Substitutions in a nanobody against a DUF1722 domain-containing protein

The target is a DUF1722 domain-containing protein from Lactobacillales: MNQREAQQEWARWKYYVMARSQAEYLSLRQLFSGNQWDEEKEKSFVASLQRIQKLPANPKAMRNAYEHVWGYYKKQATSDERATFYQKLTAISETKDEALAYLRYLNEKYPNQYLTDSKLFT

The starting nanobody, numbered sequentially along its chain: ELQLVESGGGLVQAGGSLTVSCAASGRLDSISEIGWSRQAPGKERELVAVIFGGGGALYADTVKGRFTISRDNAKNTLYLQMNSLKPEDTAMYYCAAELYSNPGSQYWGQGTQVTVSG

A model of the two together, with the target as the first chain:
């Protein structure tokens, strides 16, 4: 995987990772902040994605990531949609998440192909 | 194309404070994330702080509690307030942004030098 391919893959995963762990998001973000890409960074990237997929639900990280994804819709969304999103965002717990489904609904109404193909939504 | 221009760098004594700025040529509300990275001599560039279009900010552990990132949408300007500066904060500071329209691709400024003596 060359640097361009890795950056495209990171773009697909970034909000999934953010929803699992802010610390893991920062670590992976750091891999792509440098000017160099090598085999060790590729191995670290792949291994981190495998580990992150096994992390348990983290309501704080979920709320943070979903609010950042909300940024894609906030200019187009109505005031009622904003209120509904924030109500669902606040209600997230280890056993309850209606906010992700609401973001998917917003994406159907205000299509964004990047988010459609993102690991957070798929 | 988005253009980013950093300013405000300079020489500061250890324990001092400095604010660096990043002027964006496009509207900040088209930016999905924008932040600061730094590169010290002989080191790889490292992430310092990032602020997201939806709100919220994240900081590297090395600067947490000392640095504050903020944005002024009316002026299309990103700020990094740096307090309690240490010699190891000496670096070229770069502004970098990602657009909602081009996810995964970053636009970089030319950088502004911050030198902490003492």
């Amino acid at each position: 995987m060359n640097q361009r391919e890795a950056q495209q893959e990171w773009a697909r995963w970034k909000y999934y990772v953010m929803a699992r762990s802010q610390a893991e998001y920062l670590s992976l973000r750091q891999l792509f902040s440098g000017n160099q890409w090598d085999e060790e960074k590729e191995k670290s990237f792949v291994a981190s994605l495998q580990r992150i997929q096994k992390l348990p639900a983290n309501p704080k990280a979920m709320r943070n990531a979903y609010e950042h994804v909300w940024g894609y819709y906030k200019k187009q969304a109505t005031s009622d949609e904003r209120a509904t999103f924030y109500q669902k965002l606040t209600a997230i717990s280890e056993t309850k998440d209606e906010a992700l489904a609401y973001l998917r609904y917003l994406n159907e109404k205000y299509p964004n192909q990047y988010l459609t193909d993102s690991k957070l939504f798929t | 194309e988005l253009q980013l221009v950093e300013s405000g760098g300079g020489l500061v004594q250890a324990g001092g404070s400095l604010t660096v700025s990043c002027a964006a040529s496009g509207r900040l509300d088209s930016i999905s994330e924008i932040g600061w990275s730094r590169q010290a001599p002989g080191k790889e560039r490292e992430l310092v702080a990032v602020i997201f279009g939806g709100g919220g900010a994240l900081y590297a552990d090395t600067v947490k509690g000392r640095f504050t990132i903020s944005r002024d949408n009316a002026k299309n300007t990103l700020y990094l307030q740096m307090n309690s500066l240490k010699p190891e904060d000496t670096a070229m500071y770069y502004c970098a942004a990602e657009l909602y329209s081009n996810p995964g691709s970053q636009y970089w400024g030319q950088g502004t030098q911050v030198t902490v003596s003492g």

All structures and effects described here come from computer predictions of the interface, not from measurements.

1. Problem: In the binder's CDR3, G104 only grazes target Q7 and A11. What does G104Y do? Solution: Computed binding is about the same, so the starting nanobody remains the parent, the best design so far. The tyrosine rests against target A11 and Y114, but binder E33 loses its salt bridge to target K14, and hydrogen bonds to target H68 and G71 disappear. Gains and losses may cancel.

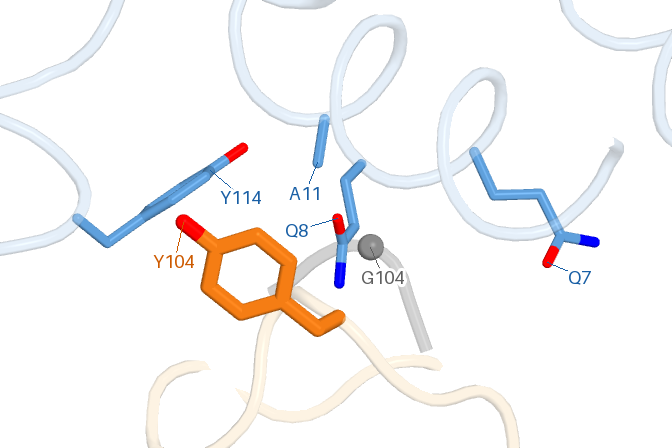
G104Y beside target Q7, Q8, A11 and Y114, with the old residue in gray, the new in orange and the target's residues in blue. In every panel, a dashed line is a polar contact in that particular model; the text follows the consensus of the predictions, so the two can differ.

2. Problem: D29, in CDR1, lies against target K75 and forms a salt bridge with it. How does the longer acid of D29E fare? Solution: Predicted affinity is essentially unchanged, and the parent stays. The glutamate hardly meets K75, which suggests that this salt bridge is dispensable.

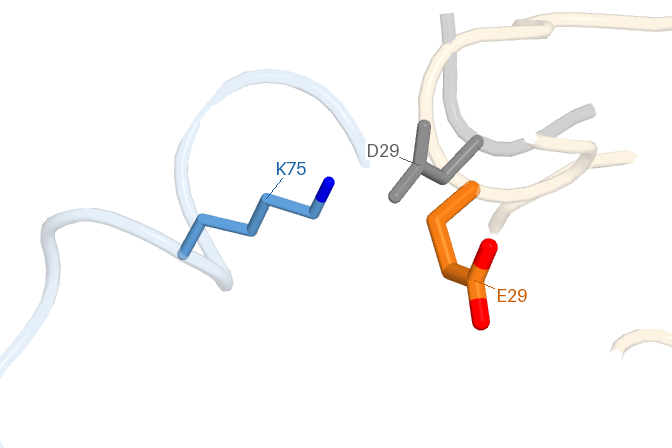
D29E beside target K75.

3. Problem: Binder E33 forms salt bridges with target K14 and R29 and a hydrogen bond with target Y25. Binder E98 also pairs with K14, while binder Y100 covers target G71 and Y72 and hydrogen-bonds to the G71 backbone. What follows from E33Y, E98L and Y100G together? Solution: The design is far less likely to bind, by the model, and is dropped. It cannot be placed reliably on the target. Removing two acids from a basic patch along with an aromatic ring probably undermines the interface, though no single substitution can be blamed.

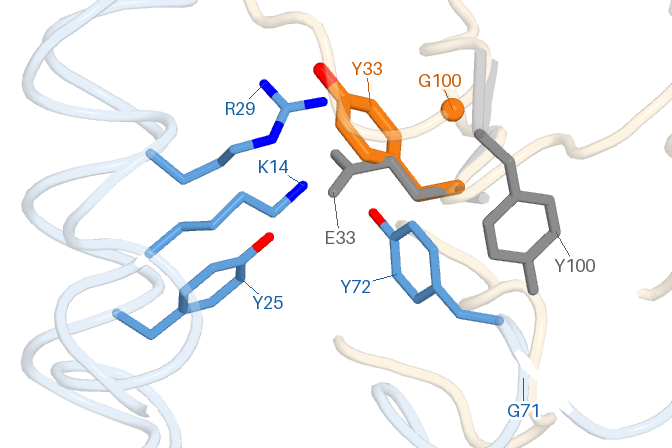
E33Y and Y100G, overlaid on the parent's pose, with target K14, Y25, R29, G71 and Y72.

4. Problem: S30, in CDR1, brushes target K75. Does S30K change anything? Solution: Computed binding holds level, and the parent is kept. The new lysine finds no lasting partner, so its charge probably matters little here.

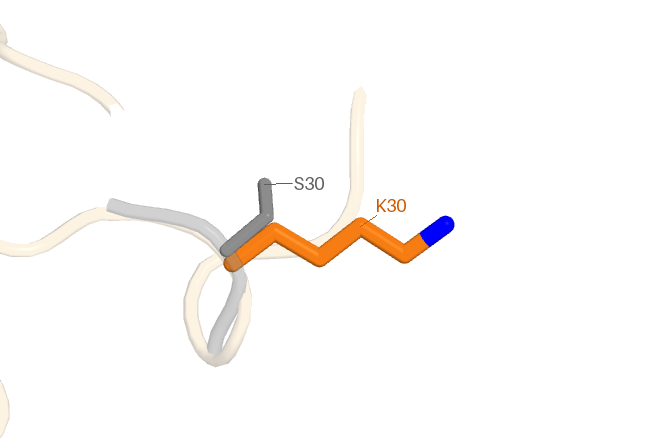
S30K, with no target residue near enough to draw.

5. Problem: G53, in CDR2, hydrogen-bonds through its backbone to target K74. What is the effect of G53F? Solution: The design is about as likely to bind, by the model, and is not adopted. The phenylalanine only skims target H68 and K74, apparently burying little surface. Hydrogen bonds to target K74, H68 and G71 go, perhaps offset by binder R27 no longer sitting near the like charge of target K75.

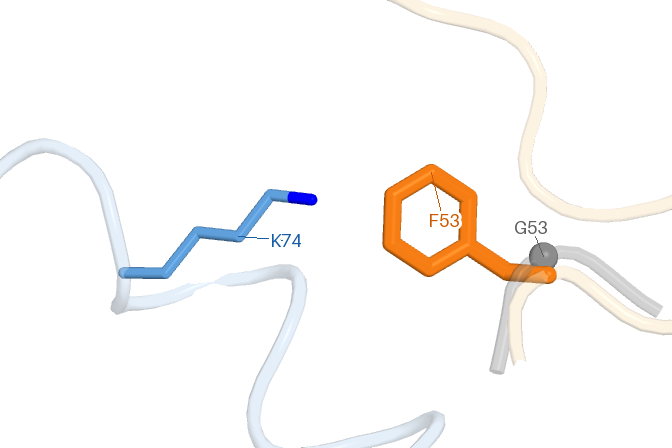
G53F near target K74, with the parent overlaid on the new pose.

6. Problem: The ring of binder F52 sits against target M18, Y25 and H68. What happens with the smaller, polar side chain of F52N? Solution: Predicted affinity stays about the same, leaving the parent in place. The asparagine keeps contact with H68 and hydrogen-bonds to target N64, which may compensate for the lost aromatic packing.

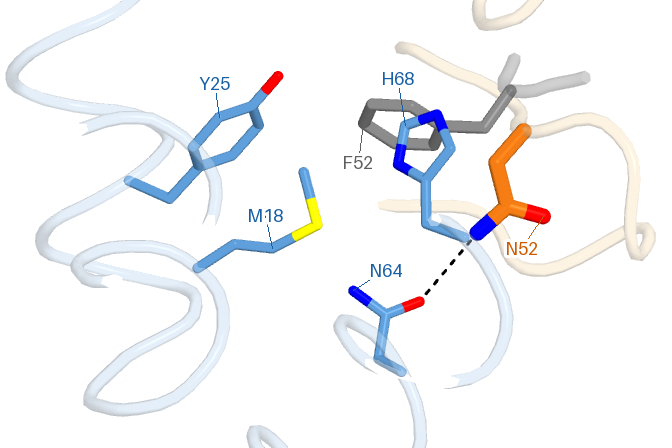
F52N among target M18, Y25, N64 and H68.

7. Problem: Binder D29 pairs with target K75, binder S30 grazes that lysine, and binder L58 lies on target Q22, Y25 and L26. How do D29R, S30D and L58I act together? Solution: Computed binding shows no real change, and none is carried forward. R29 has no stable contact, but D30 takes over the salt bridge and I58 covers the same residues as the leucine. The design seems to rebuild equivalent interactions.

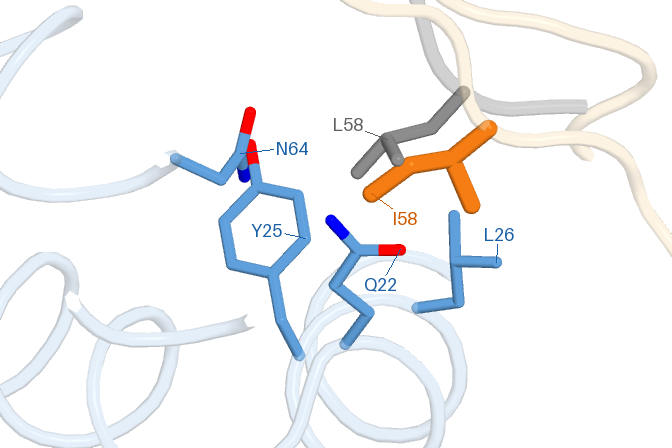
L58I beside target Q22, Y25, L26 and N64.

8. Problem: Binder G104 makes only glancing contact with target Q7 and A11. What does the small, branched side chain of G104T do? Solution: It is predicted neither to improve nor to impair binding, so the parent stands. The threonine meets target Y114, and binder L47 gains contact with target L26. Losing the bridge from binder E33 to target K14 and a hydrogen bond to target H68 may balance this.

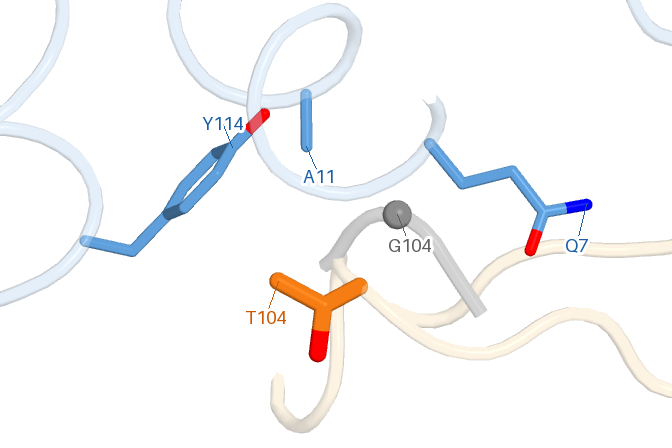
G104T beside target Q7, A11 and Y114.

9. Problem: At the same glycine, near target Q7 and A11, how does the hydrophobic G104L fare? Solution: Predicted affinity is about level with that of the parent, which is retained. The leucine leans on target Y114, and a backbone hydrogen bond to target H68 passes from binder G55 to S32. Binder E33 again loses target K14, so, as with tyrosine and threonine, packing seems to come at a cost.

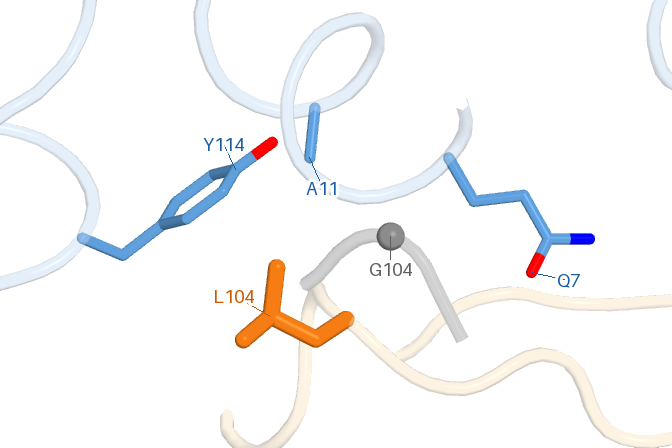
G104L beside target Q7, A11 and Y114.

10. Problem: Binder G53 reaches target K74 through a backbone hydrogen bond. What does G53D do? Solution: Computed binding goes up, and this design becomes the parent. The aspartate forms a salt bridge with K74, although hydrogen bonds to target H68 and G71 are lost. Since phenylalanine here made no difference, complementary charge is a likelier explanation than simply replacing glycine.

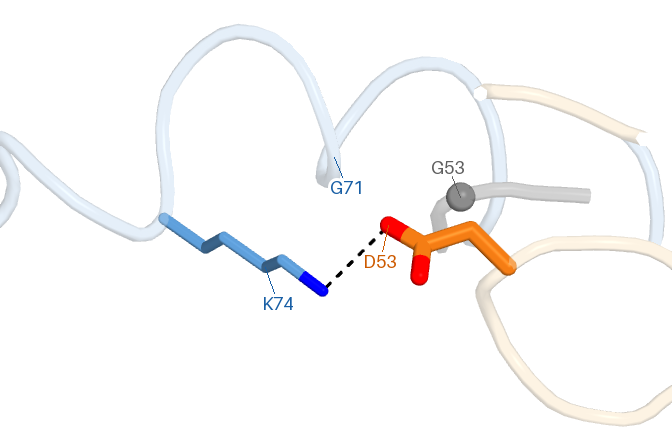
G53D beside target G71 and K74.

11. Problem: G56, in CDR2, has no consistent contact with the target. What comes of G56L? Solution: The substitution is predicted to stabilize the complex and joins G53D in the parent. The leucine settles against target Q22 and N64, whose side chains offer carbon surface despite their polar tips. This added packing probably outweighs a lost backbone hydrogen bond from binder R45 to target Q30.

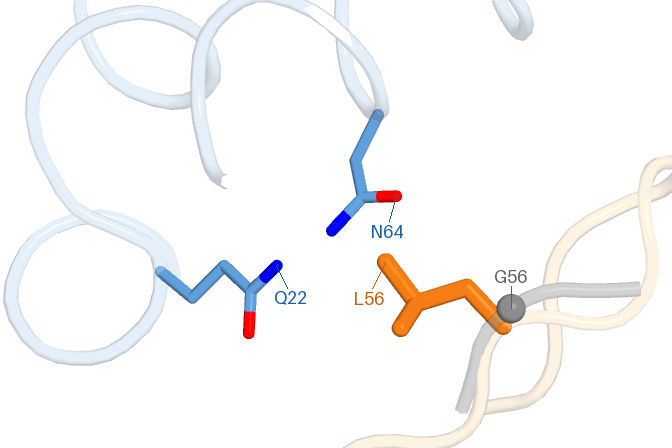
G56L beside target Q22 and N64.

12. Problem: N102, in CDR3, has no regular partner on the target. Does N102R matter? Solution: By the model, the design is no more or less likely to bind, and it is set aside. The arginine also fails to engage the target, so its length and charge apparently go unused.

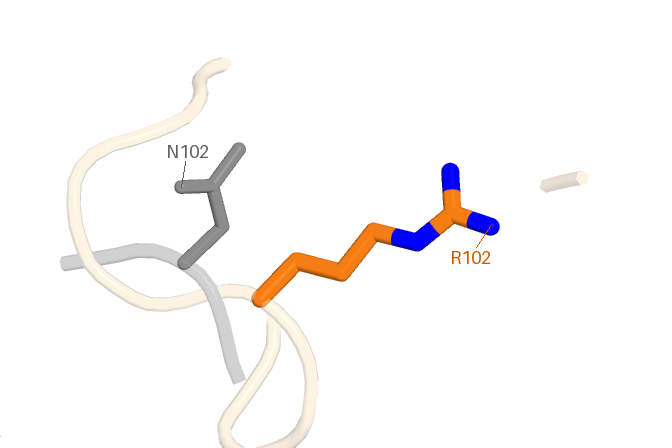
N102R, with no target residue near enough to draw.

13. Problem: Binder P103 rests on target Y114. What is the result of P103V? Solution: Computed binding hardly moves, and the parent keeps its proline. The valine retains Y114 and adds target A11, suggesting that either compact, nonpolar side chain suits this spot.

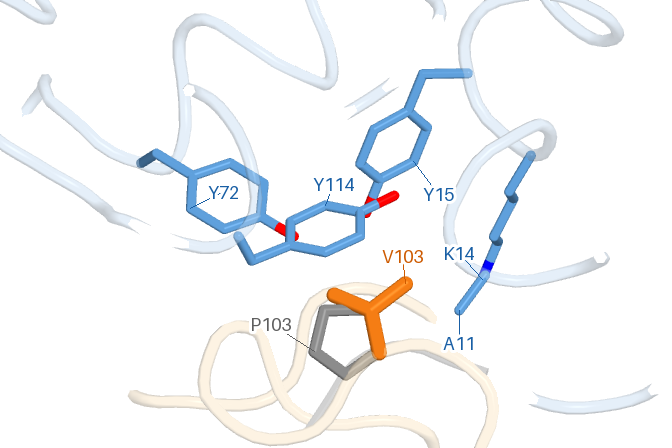
P103V among target A11, K14, Y15, Y72 and Y114.

14. Problem: Binder G54 has no stable contact, while binder G104 and Q106 lightly touch target A11 and R29, respectively. What do G54T, G104D and Q106L do together? Solution: Predicted affinity is higher, and all three enter the parent. T54 hydrogen-bonds to target N64 and lies against target E67 and H68, D104 forms a salt bridge with target R4, and L106 lies along R29. Binder D53 and Y100 gain hydrogen bonds to H68, while the salt bridges from binder D53 to target K74 and binder E33 to target K14 disappear. Added packing and a new charge pair plausibly help, but their shares cannot be separated.

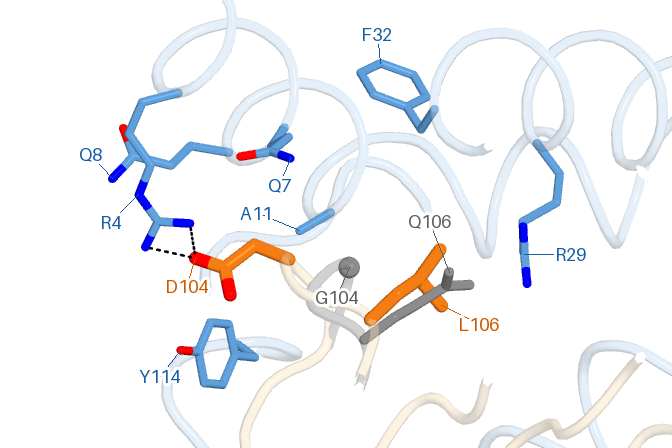
G104D and Q106L with target residues including R4, A11, R29 and F32.

15. Problem: Binder Y59 grazes target L26, binder N102 now brushes target Y114, and binder D104 pairs with target R4. How does a design with Y59R, N102Y and D104Q fare? Solution: Computed binding goes down, so the parent stays. R59 still only grazes L26, Y102 has no lasting contact, and Q104 rests on target A11 without the salt bridge. Binder Y100 also loses its packing against target H68. The missing charge pair is a plausible cause, though D104Q is not tested alone.

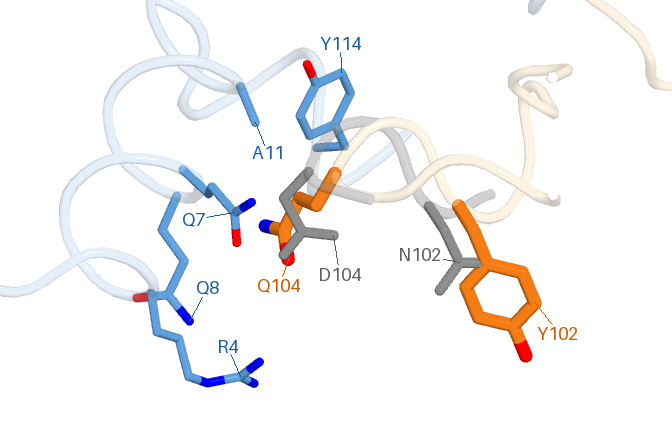
D104Q and N102Y with target R4, Q7, Q8, A11 and Y114.

16. Problem: Binder L58 sits against target Q22 and L26, while binder S101 and S105 skim target Y114 and R4, respectively. What follows from L58Y, S101M and S105D? Solution: The combination is predicted to impair binding severely and is discarded. Y58 keeps the leucine's partners, but neither M101 nor D105 engages the target. Binder T54, L56 and L106 lose their packing against target H68, Q22 and R29, although binder F52 regains H68 and binder D53 regains target K74. The binder may have shifted, but the contacts do not fully explain so large a drop or single out a substitution.

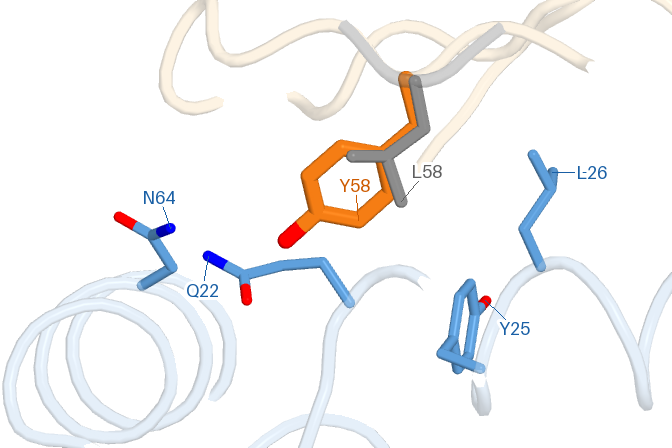
L58Y beside target Q22, Y25, L26 and N64.

The best overall is design 14, which carries G53D, G54T, G56L, G104D and Q106L and has far higher predicted affinity than the starting nanobody: ELQLVESGGGLVQAGGSLTVSCAASGRLDSISEIGWSRQAPGKERELVAVIFDTGLALYADTVKGRFTISRDNAKNTLYLQMNSLKPEDTAMYYCAAELYSNPDSLYWGQGTQVTVSG

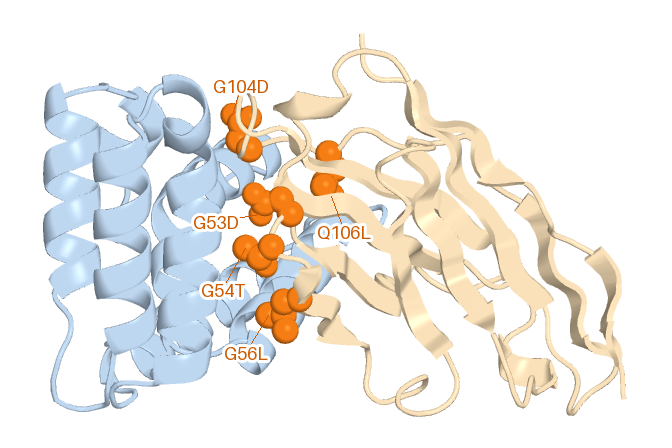
The final complex, with the target in pale blue, the binder in pale orange and the side chains that differ from the start as orange spheres.

The predictions favor a binder that meets this target's basic residues with acids: binder E33 at target R29, E98 at K14 and D104 at R4. They also favor keeping the aromatic binder Y100 against target H68, G71 and Y72. In CDR2, the gains traceable to single substitutions are an acid at 53, near target K74 and H68, and a leucine at 56, against target Q22 and N64. A small hydrogen-bonding side chain at 54, the acid at 104 and an aliphatic side chain at 106 are supported only as a group. Framework residues E44, R45, L47 and W108 contact the target between L26 and K41, but their importance is untested.

Binder positions 29, 30, 52 and 103 tolerate the substitutions tried, and packing against target Y114 from position 104 brings no computed gain. The predictions argue against stripping binder E33, E98 and Y100 together, against combining D104Q with Y59R and N102Y, and against combining L58Y with S101M and S105D.